The target is the C-terminal region of sporulation initiation factor Spo0A, from unclassified Caudoviricetes.

Target sequence: MNNRDEIKQELIGLGFNVNSKGIAYFIDAIEYIKENTLEWETMTIYEFIAKKHNSTISRVERTMRFAIEPAIKNIQEKYRYYYKINTSKFLNLIRIQMI

Starting nanobody (VHH), numbered sequentially along the chain: QVQLVESGGGLVQTGDSLRLSCAASGRTFSTFFMGWFRQAPGKERELVAAISIRGGRTYYADFAKGRFTISRDNAKNMLYLRMSSLKPEDTAVYYCAASGRILFTTEEKNFHYWGQGTQVTVSS

Here is the predicted structure of the unmutated complex.
Amino acid sequence: MNNRDEIKQELIGLGFNVNSKGIAYFIDAIEYIKENTLEWETMTIYEFIAKKHNSTISRVERTMRFAIEPAIKNIQEKYRYYYKINTSKFLNLIRIQMI
Amino acid sequence: QVQLVESGGGLVQTGDSLRLSCAASGRTFSTFFMGWFRQAPGKERELVAAISIRGGRTYYADFAKGRFTISRDNAKNMLYLRMSSLKPEDTAVYYCAASGRILFTTEEKNFHYWGQGTQVTVSS
């Protein structure tokens, strides 16, 4: 199992739809965070993904926002974070695990 | 894929110190959670210690607390286990292991890349 497949399986287990375009964007985001753990802003991650996929920041943000929706409850339980989850918060919860 | 090779094992006496090394090659070492596991004859393999990607979080099995230190050098693609105050019950094959998960993990099932192991034997 390669590293991207490991990430993908973990996201599916949280409730991400395997067929969504957004799961691929989250995999890219997580790989970015693994390589840049100490410094990042969510906008920088959107820019990276947009460039990689020849898209726009707005389209990337929207795609990821829709993709996370079915996973929110599982994310809250797994990270014991019982407040509103958006893309930026989820990515930061992931970053904290890697520091 | 990442390839892991342990070294530094050997025969030592009770009370000695020993440092194990794990050299990583292949994909970027600095994207993996890392761990040391050990297996004594006739026993199940067990976690010794685990360390986060950047080294800010560590976990130690109860038998290792206060005696063993896990560390990593991401610039050199190296994982280390410093063992002190060694006892005969520490005799085992020690394995370096890597996990590509997004959560810090101490569970063996989440480590998908393994070295061949290095033998540590502690005599009385």

All structures, and all gains or losses in binding, are computed rather than measured.

## Design 1: I53W

With I53W in place, the target is predicted to be engaged far worse than by the starting design. In CDR2, I53 rests against target K34 and M98 and forms a backbone hydrogen bond with M98. The tryptophan variant cannot be placed reliably, possibly because the ring is too bulky here.

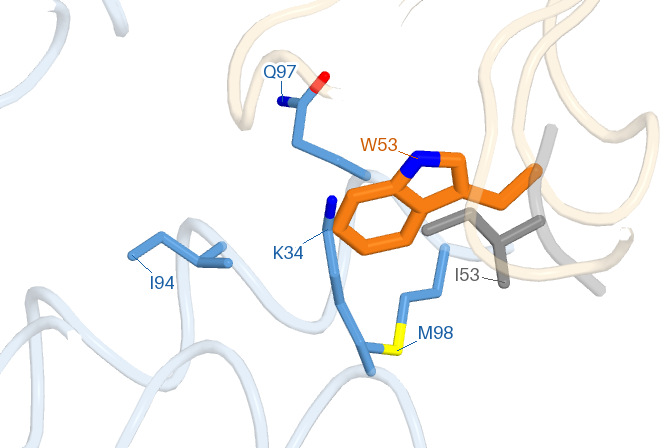
I53W near target K34, I94, Q97 and M98, with the old side chain gray, the new one orange and target residues blue. Here and below, any dashes link polar atoms that lie close in one sampled model; the text goes by what most predictions agree on, which may be fewer bonds.

## Design 2: T31Q/R57Y

Once T31Q/R57Y is in the sequence, affinity is expected to be lower than at the start. Q31 in CDR1 keeps threonine's contacts with target K34 and adds hydrogen bonds to N3, E35 and the E31 backbone. In CDR2, Y57 trades arginine's hydrogen bond to target Q97 for packing against it and a bond to the I96 backbone. However, binder F33 loses its packing with target M98, and binder I53 its backbone bond there, which may outweigh the gains.

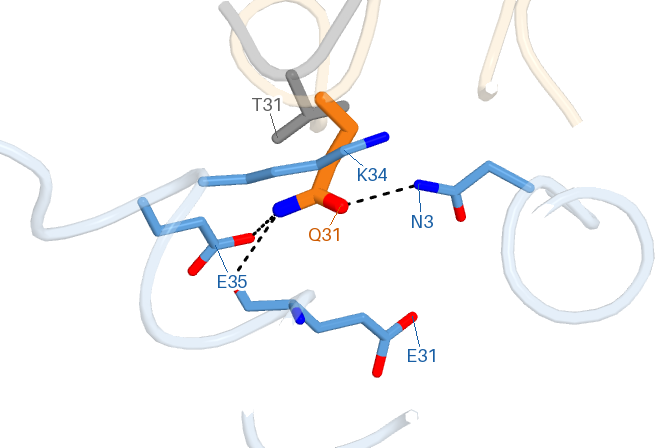
T31Q with target N3, E31, K34 and E35.

## Design 3: F104K

Per the model, binding after F104K drops sharply relative to the starting design. F104 in CDR3 hydrogen-bonds to target Q97 through its backbone, which lysine could also do, yet the variant has no dependable pose. The contacts do not explain this, though the ring may support the loop's shape.

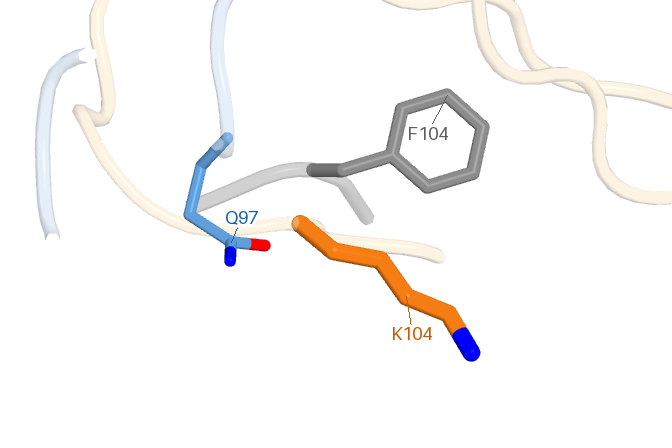
F104K with target Q97.

## Design 4: R27S

If R27S is made, the nanobody is predicted to bind about equally well. R27 in CDR1 only grazes target E31, and serine makes no lasting contact, so little seems to be at stake. The starting sequence remains the best design so far.

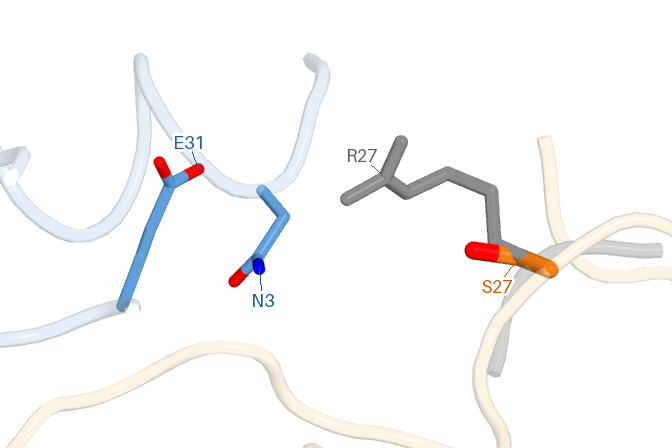
R27S with target N3 and E31.

## Design 5: G56N/I102V

G56N/I102V is computed to be strongly unfavorable. Beforehand, G56 in CDR2 just brushes target I99, while I102 in CDR3 nestles among the target's helical residues I7, E10, I30 and I94. The variant yields no trustworthy complex. Valine may be too short for that largely hydrophobic site, but the two replacements are not tested separately.

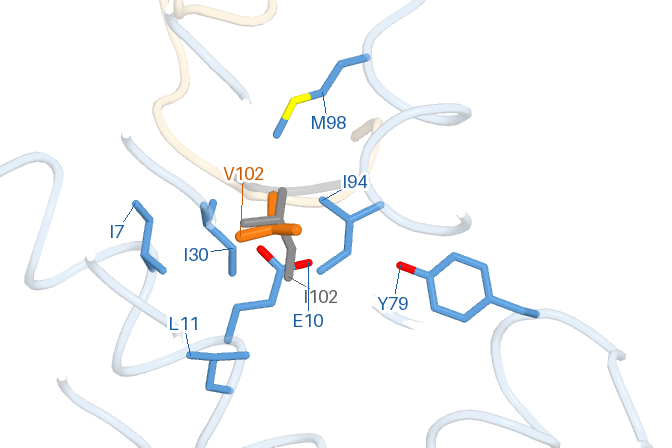
I102V among target residues including I7, E10, I30 and I94.

## Design 6: G100H

G100H is a predicted regression from the starting design. The backbone of G100 in CDR3 hydrogen-bonds to target E6 and K34. Histidine lies against target N2, N3 and E6 and keeps the K34 bond, but the E6 bond goes, as does the one from binder R101's backbone to K34. A side chain here may shift the loop away from its partners.

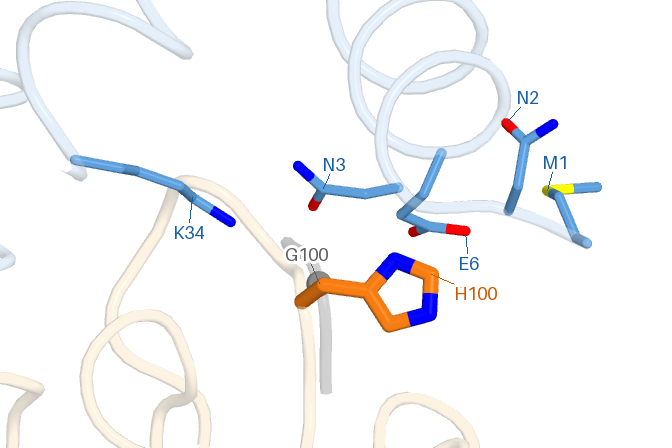
G100H with target M1, N2, N3, E6 and K34.

## Design 7: F33R/G100E

With F33R/G100E in place, modelled engagement is far poorer than at the start. F33 in CDR1 normally lies against target Q97 and M98, and binder G100 bonds to target E6 and K34. No reliable arrangement emerges for the variant. Lost aromatic packing or repulsion between the new glutamate and target E6 could each contribute.

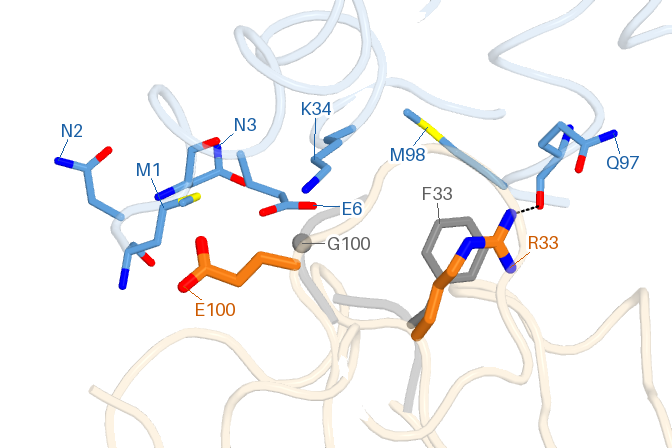
G100E and F33R with target residues including E6, K34, Q97 and M98.

## Design 8: S52N/I53V

Once S52N/I53V is in the sequence, predicted affinity is higher, and this becomes the best design so far. In CDR2, S52 hydrogen-bonds to the backbone of target I99, whereas N52 bonds to that of Q97. V53 stays against target M98 but, in this model, gives up the backbone bond to it and the contact with K34.

Elsewhere, binder I102 reaches target L11 and the binder L103 backbone bonds to target E10. Binder R101 is no longer near the like-charged target K78, though it loses its bond to K34, and binder R57 loses its bond to target Q97. The pair may let the loops seat better, but neither replacement can be credited alone.

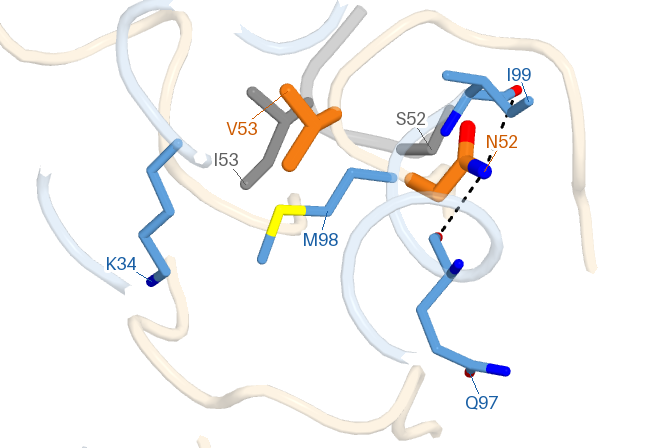
S52N and I53V with target K34, Q97, M98 and I99.

## Design 9: G56A/I102S

Per the model, G56A/I102S sends binding far below that of the S52N/I53V design. A56 lacks the backbone hydrogen bond that G56 now makes with target I99. S102 hydrogen-bonds to target E10 but loses isoleucine's packing with I7, E10, L11, I30 and I94. Vacating that site is a likely cost, although the alanine may share the blame.

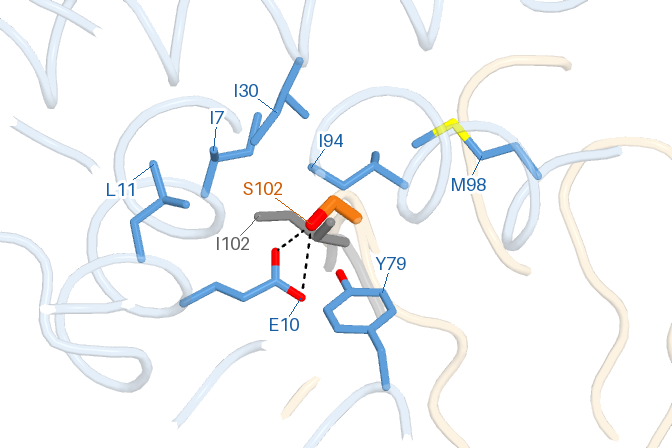
I102S among target residues including I7, E10, L11, I30 and I94.

## Design 10: F111Y

If F111Y is made, the nanobody is expected to bind better, and the replacement is carried forward with S52N/I53V. Neither phenylalanine nor tyrosine at this CDR3 position touches the target consistently, so the contacts do not explain the gain.

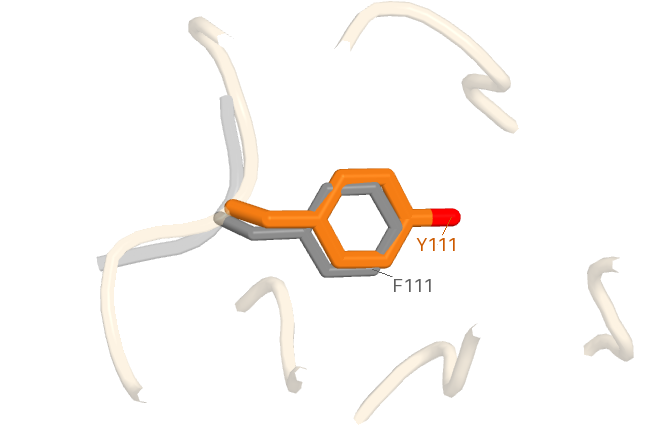
F111Y, with no target residue close enough to draw.

## Design 11: L103D

L103D is modelled as highly unfavorable compared with the best design so far. L103 in CDR3 sits against target Y79 and Q97, with its backbone bonded to E10. Aspartate forms a salt bridge with target K78, but loses the Y79 contact and the E10 bond and puts a negative charge near E10. Binder F104 also loses its bond to target Q97. The salt bridge apparently cannot repay these costs.

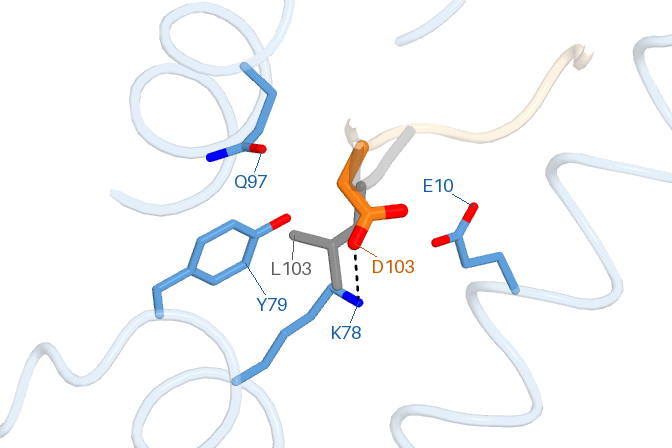
L103D with target E10, K78, Y79 and Q97.

## Design 12: Y113R

Y113R is a predicted improvement on the best design so far and joins S52N/I53V/F111Y. Y113 in CDR3 hydrogen-bonds to the backbone of target M1. Arginine instead bonds to target N3 and forms a salt bridge with E6, while binder F32 gains contact with N3. A long, positive side chain seems to suit this acidic stretch of helix.

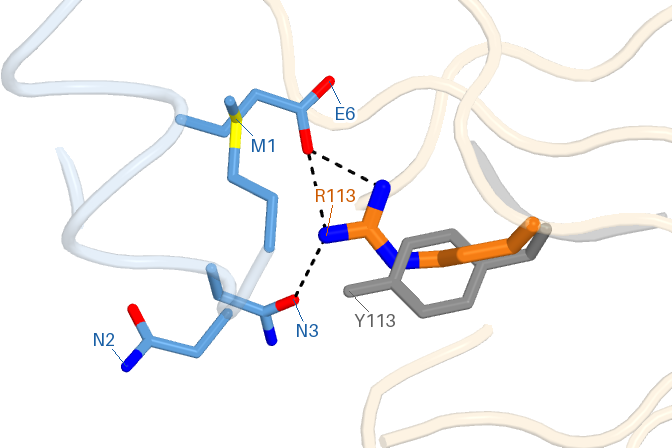
Y113R with target M1, N2, N3 and E6.

## Design 13: R101S/H112A

With R101S/H112A in CDR3, the target is predicted to be held less well than by the best design so far. Serine offers target E10 a hydrogen bond in place of arginine's salt bridge and packing, and alanine loses histidine's contact with target E6. The binder backbone gains a bond from I102 to target Y79 but loses the one from L103 to target E10. Either shortened side chain could be responsible.

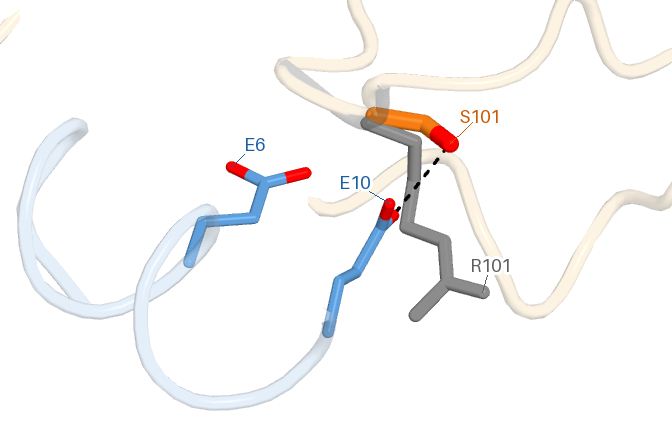
R101S with target E6 and E10.

## Design 14: R101G

Once R101G is in the sequence, computed affinity is lower. The glycine backbone bonds to target E6 and K34, and binder S99 also bonds to E6. Target E10, however, loses arginine's salt bridge and packing, along with its bond to binder L103. This single replacement suggests that the charge pair is worth more than the new hydrogen bonds.

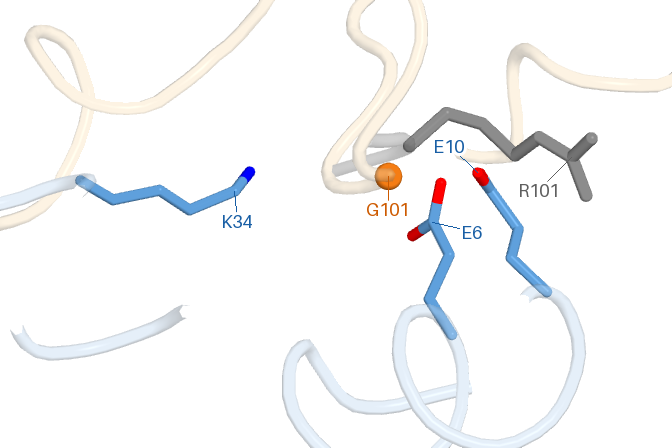
R101G with target E6, E10 and K34.

## Design 15: V53W

Per the model, binding after V53W falls steeply from the best design so far. Tryptophan touches target K34, I94 and M98 but lacks the backbone bond to M98 that valine makes at this stage. Binder F33 comes off target Q97 and M98, and binder N52 loses a bond to the M98 backbone. The large ring probably wedges its neighbors away, which would also fit design 1.

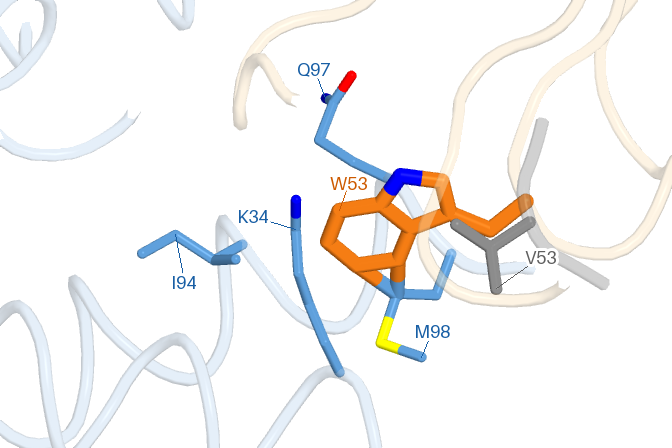
V53W with target K34, I94, Q97 and M98.

## Design 16: V53W/R113Y

If V53W/R113Y is made, the nanobody is predicted to bind far worse. The pair puts the bulky ring where valine meets target M98 and removes the arginine that bonds to target N3 and E6. The variant's position is too uncertain to read contacts from, but designs 12 and 15 suggest that both replacements hurt.

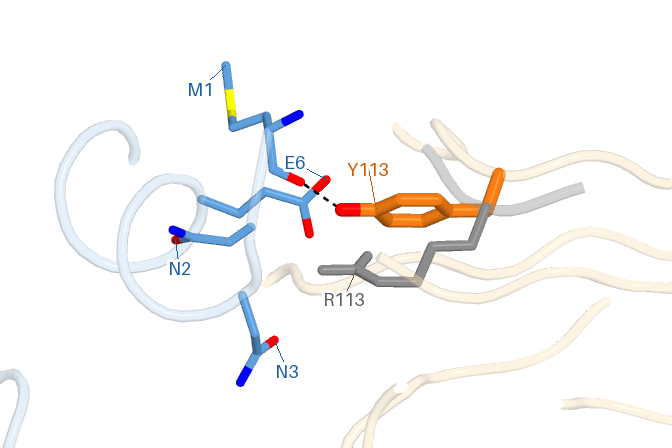
R113Y with target M1, N2, N3 and E6.

## Design 17: N52L

N52L is computed to be very unfavorable. In the best design so far, N52 hydrogen-bonds to the backbone of target Q97 and M98. Leucine is similar in size but has no polar group, which may be why the variant finds no convincing pose.

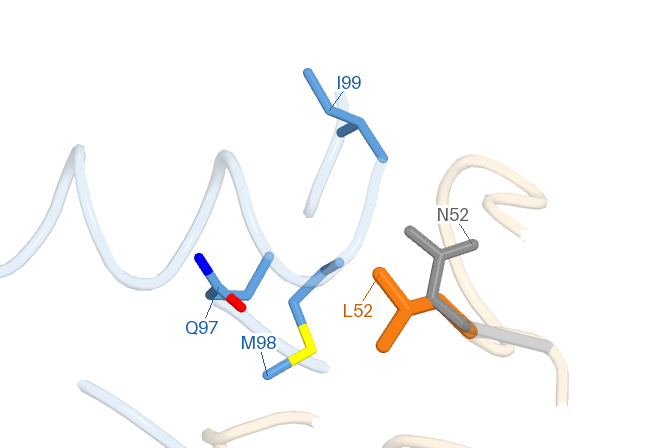
N52L laid onto the earlier design's pose, with target Q97, M98 and I99.

## The best design overall

Design 12, carrying S52N/I53V/F111Y/Y113R, is the best overall. It is predicted to bind far better than the starting nanobody, and its interface is modelled with confidence.

Final sequence: QVQLVESGGGLVQTGDSLRLSCAASGRTFSTFFMGWFRQAPGKERELVAAINVRGGRTYYADFAKGRFTISRDNAKNMLYLRMSSLKPEDTAVYYCAASGRILFTTEEKNYHRWGQGTQVTVSS

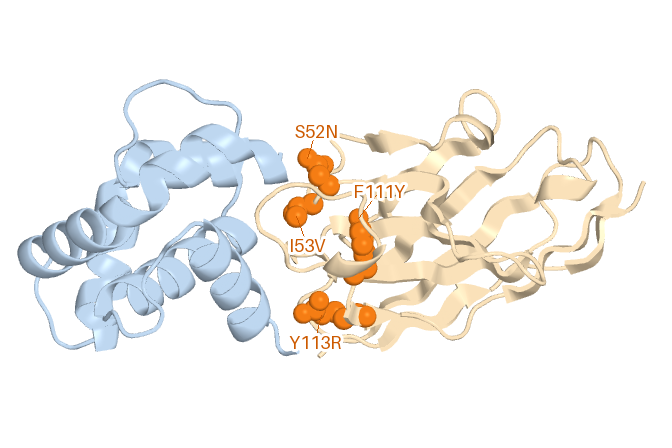
The final complex, with the target pale blue, the binder pale orange and the side chains that differ from the start as orange spheres.

## What this target wants from a binder

Along the target's helices, the predictions favor hydrophobic CDR3 residues flanked by positive charge. Binder I102 fits against target I30 and I94, and binder L103 against target Y79 and Q97. Arginines at binder positions 101 and 113 pair with target E10 and E6, respectively. Glycine at 100 and phenylalanine at 104 are best kept, and tyrosine is preferred at 111 despite having no stable contact.

At the target's C-terminal end, Q97 to I99, the predictions favor a compact CDR2 that bonds to the backbone. Polar N52 and small, hydrophobic V53 are favored as a pair, supported by binder F33, R54 and G56.

In the binder, the predictions argue against tryptophan at 53, leucine at 52, histidine at 100, aspartate at 103, lysine at 104 and removal of the arginine at 101. Shortening I102 also looks costly, though it is only tried alongside replacements of G56. New contacts tend not to help when they displace existing ones with target E10 or M98.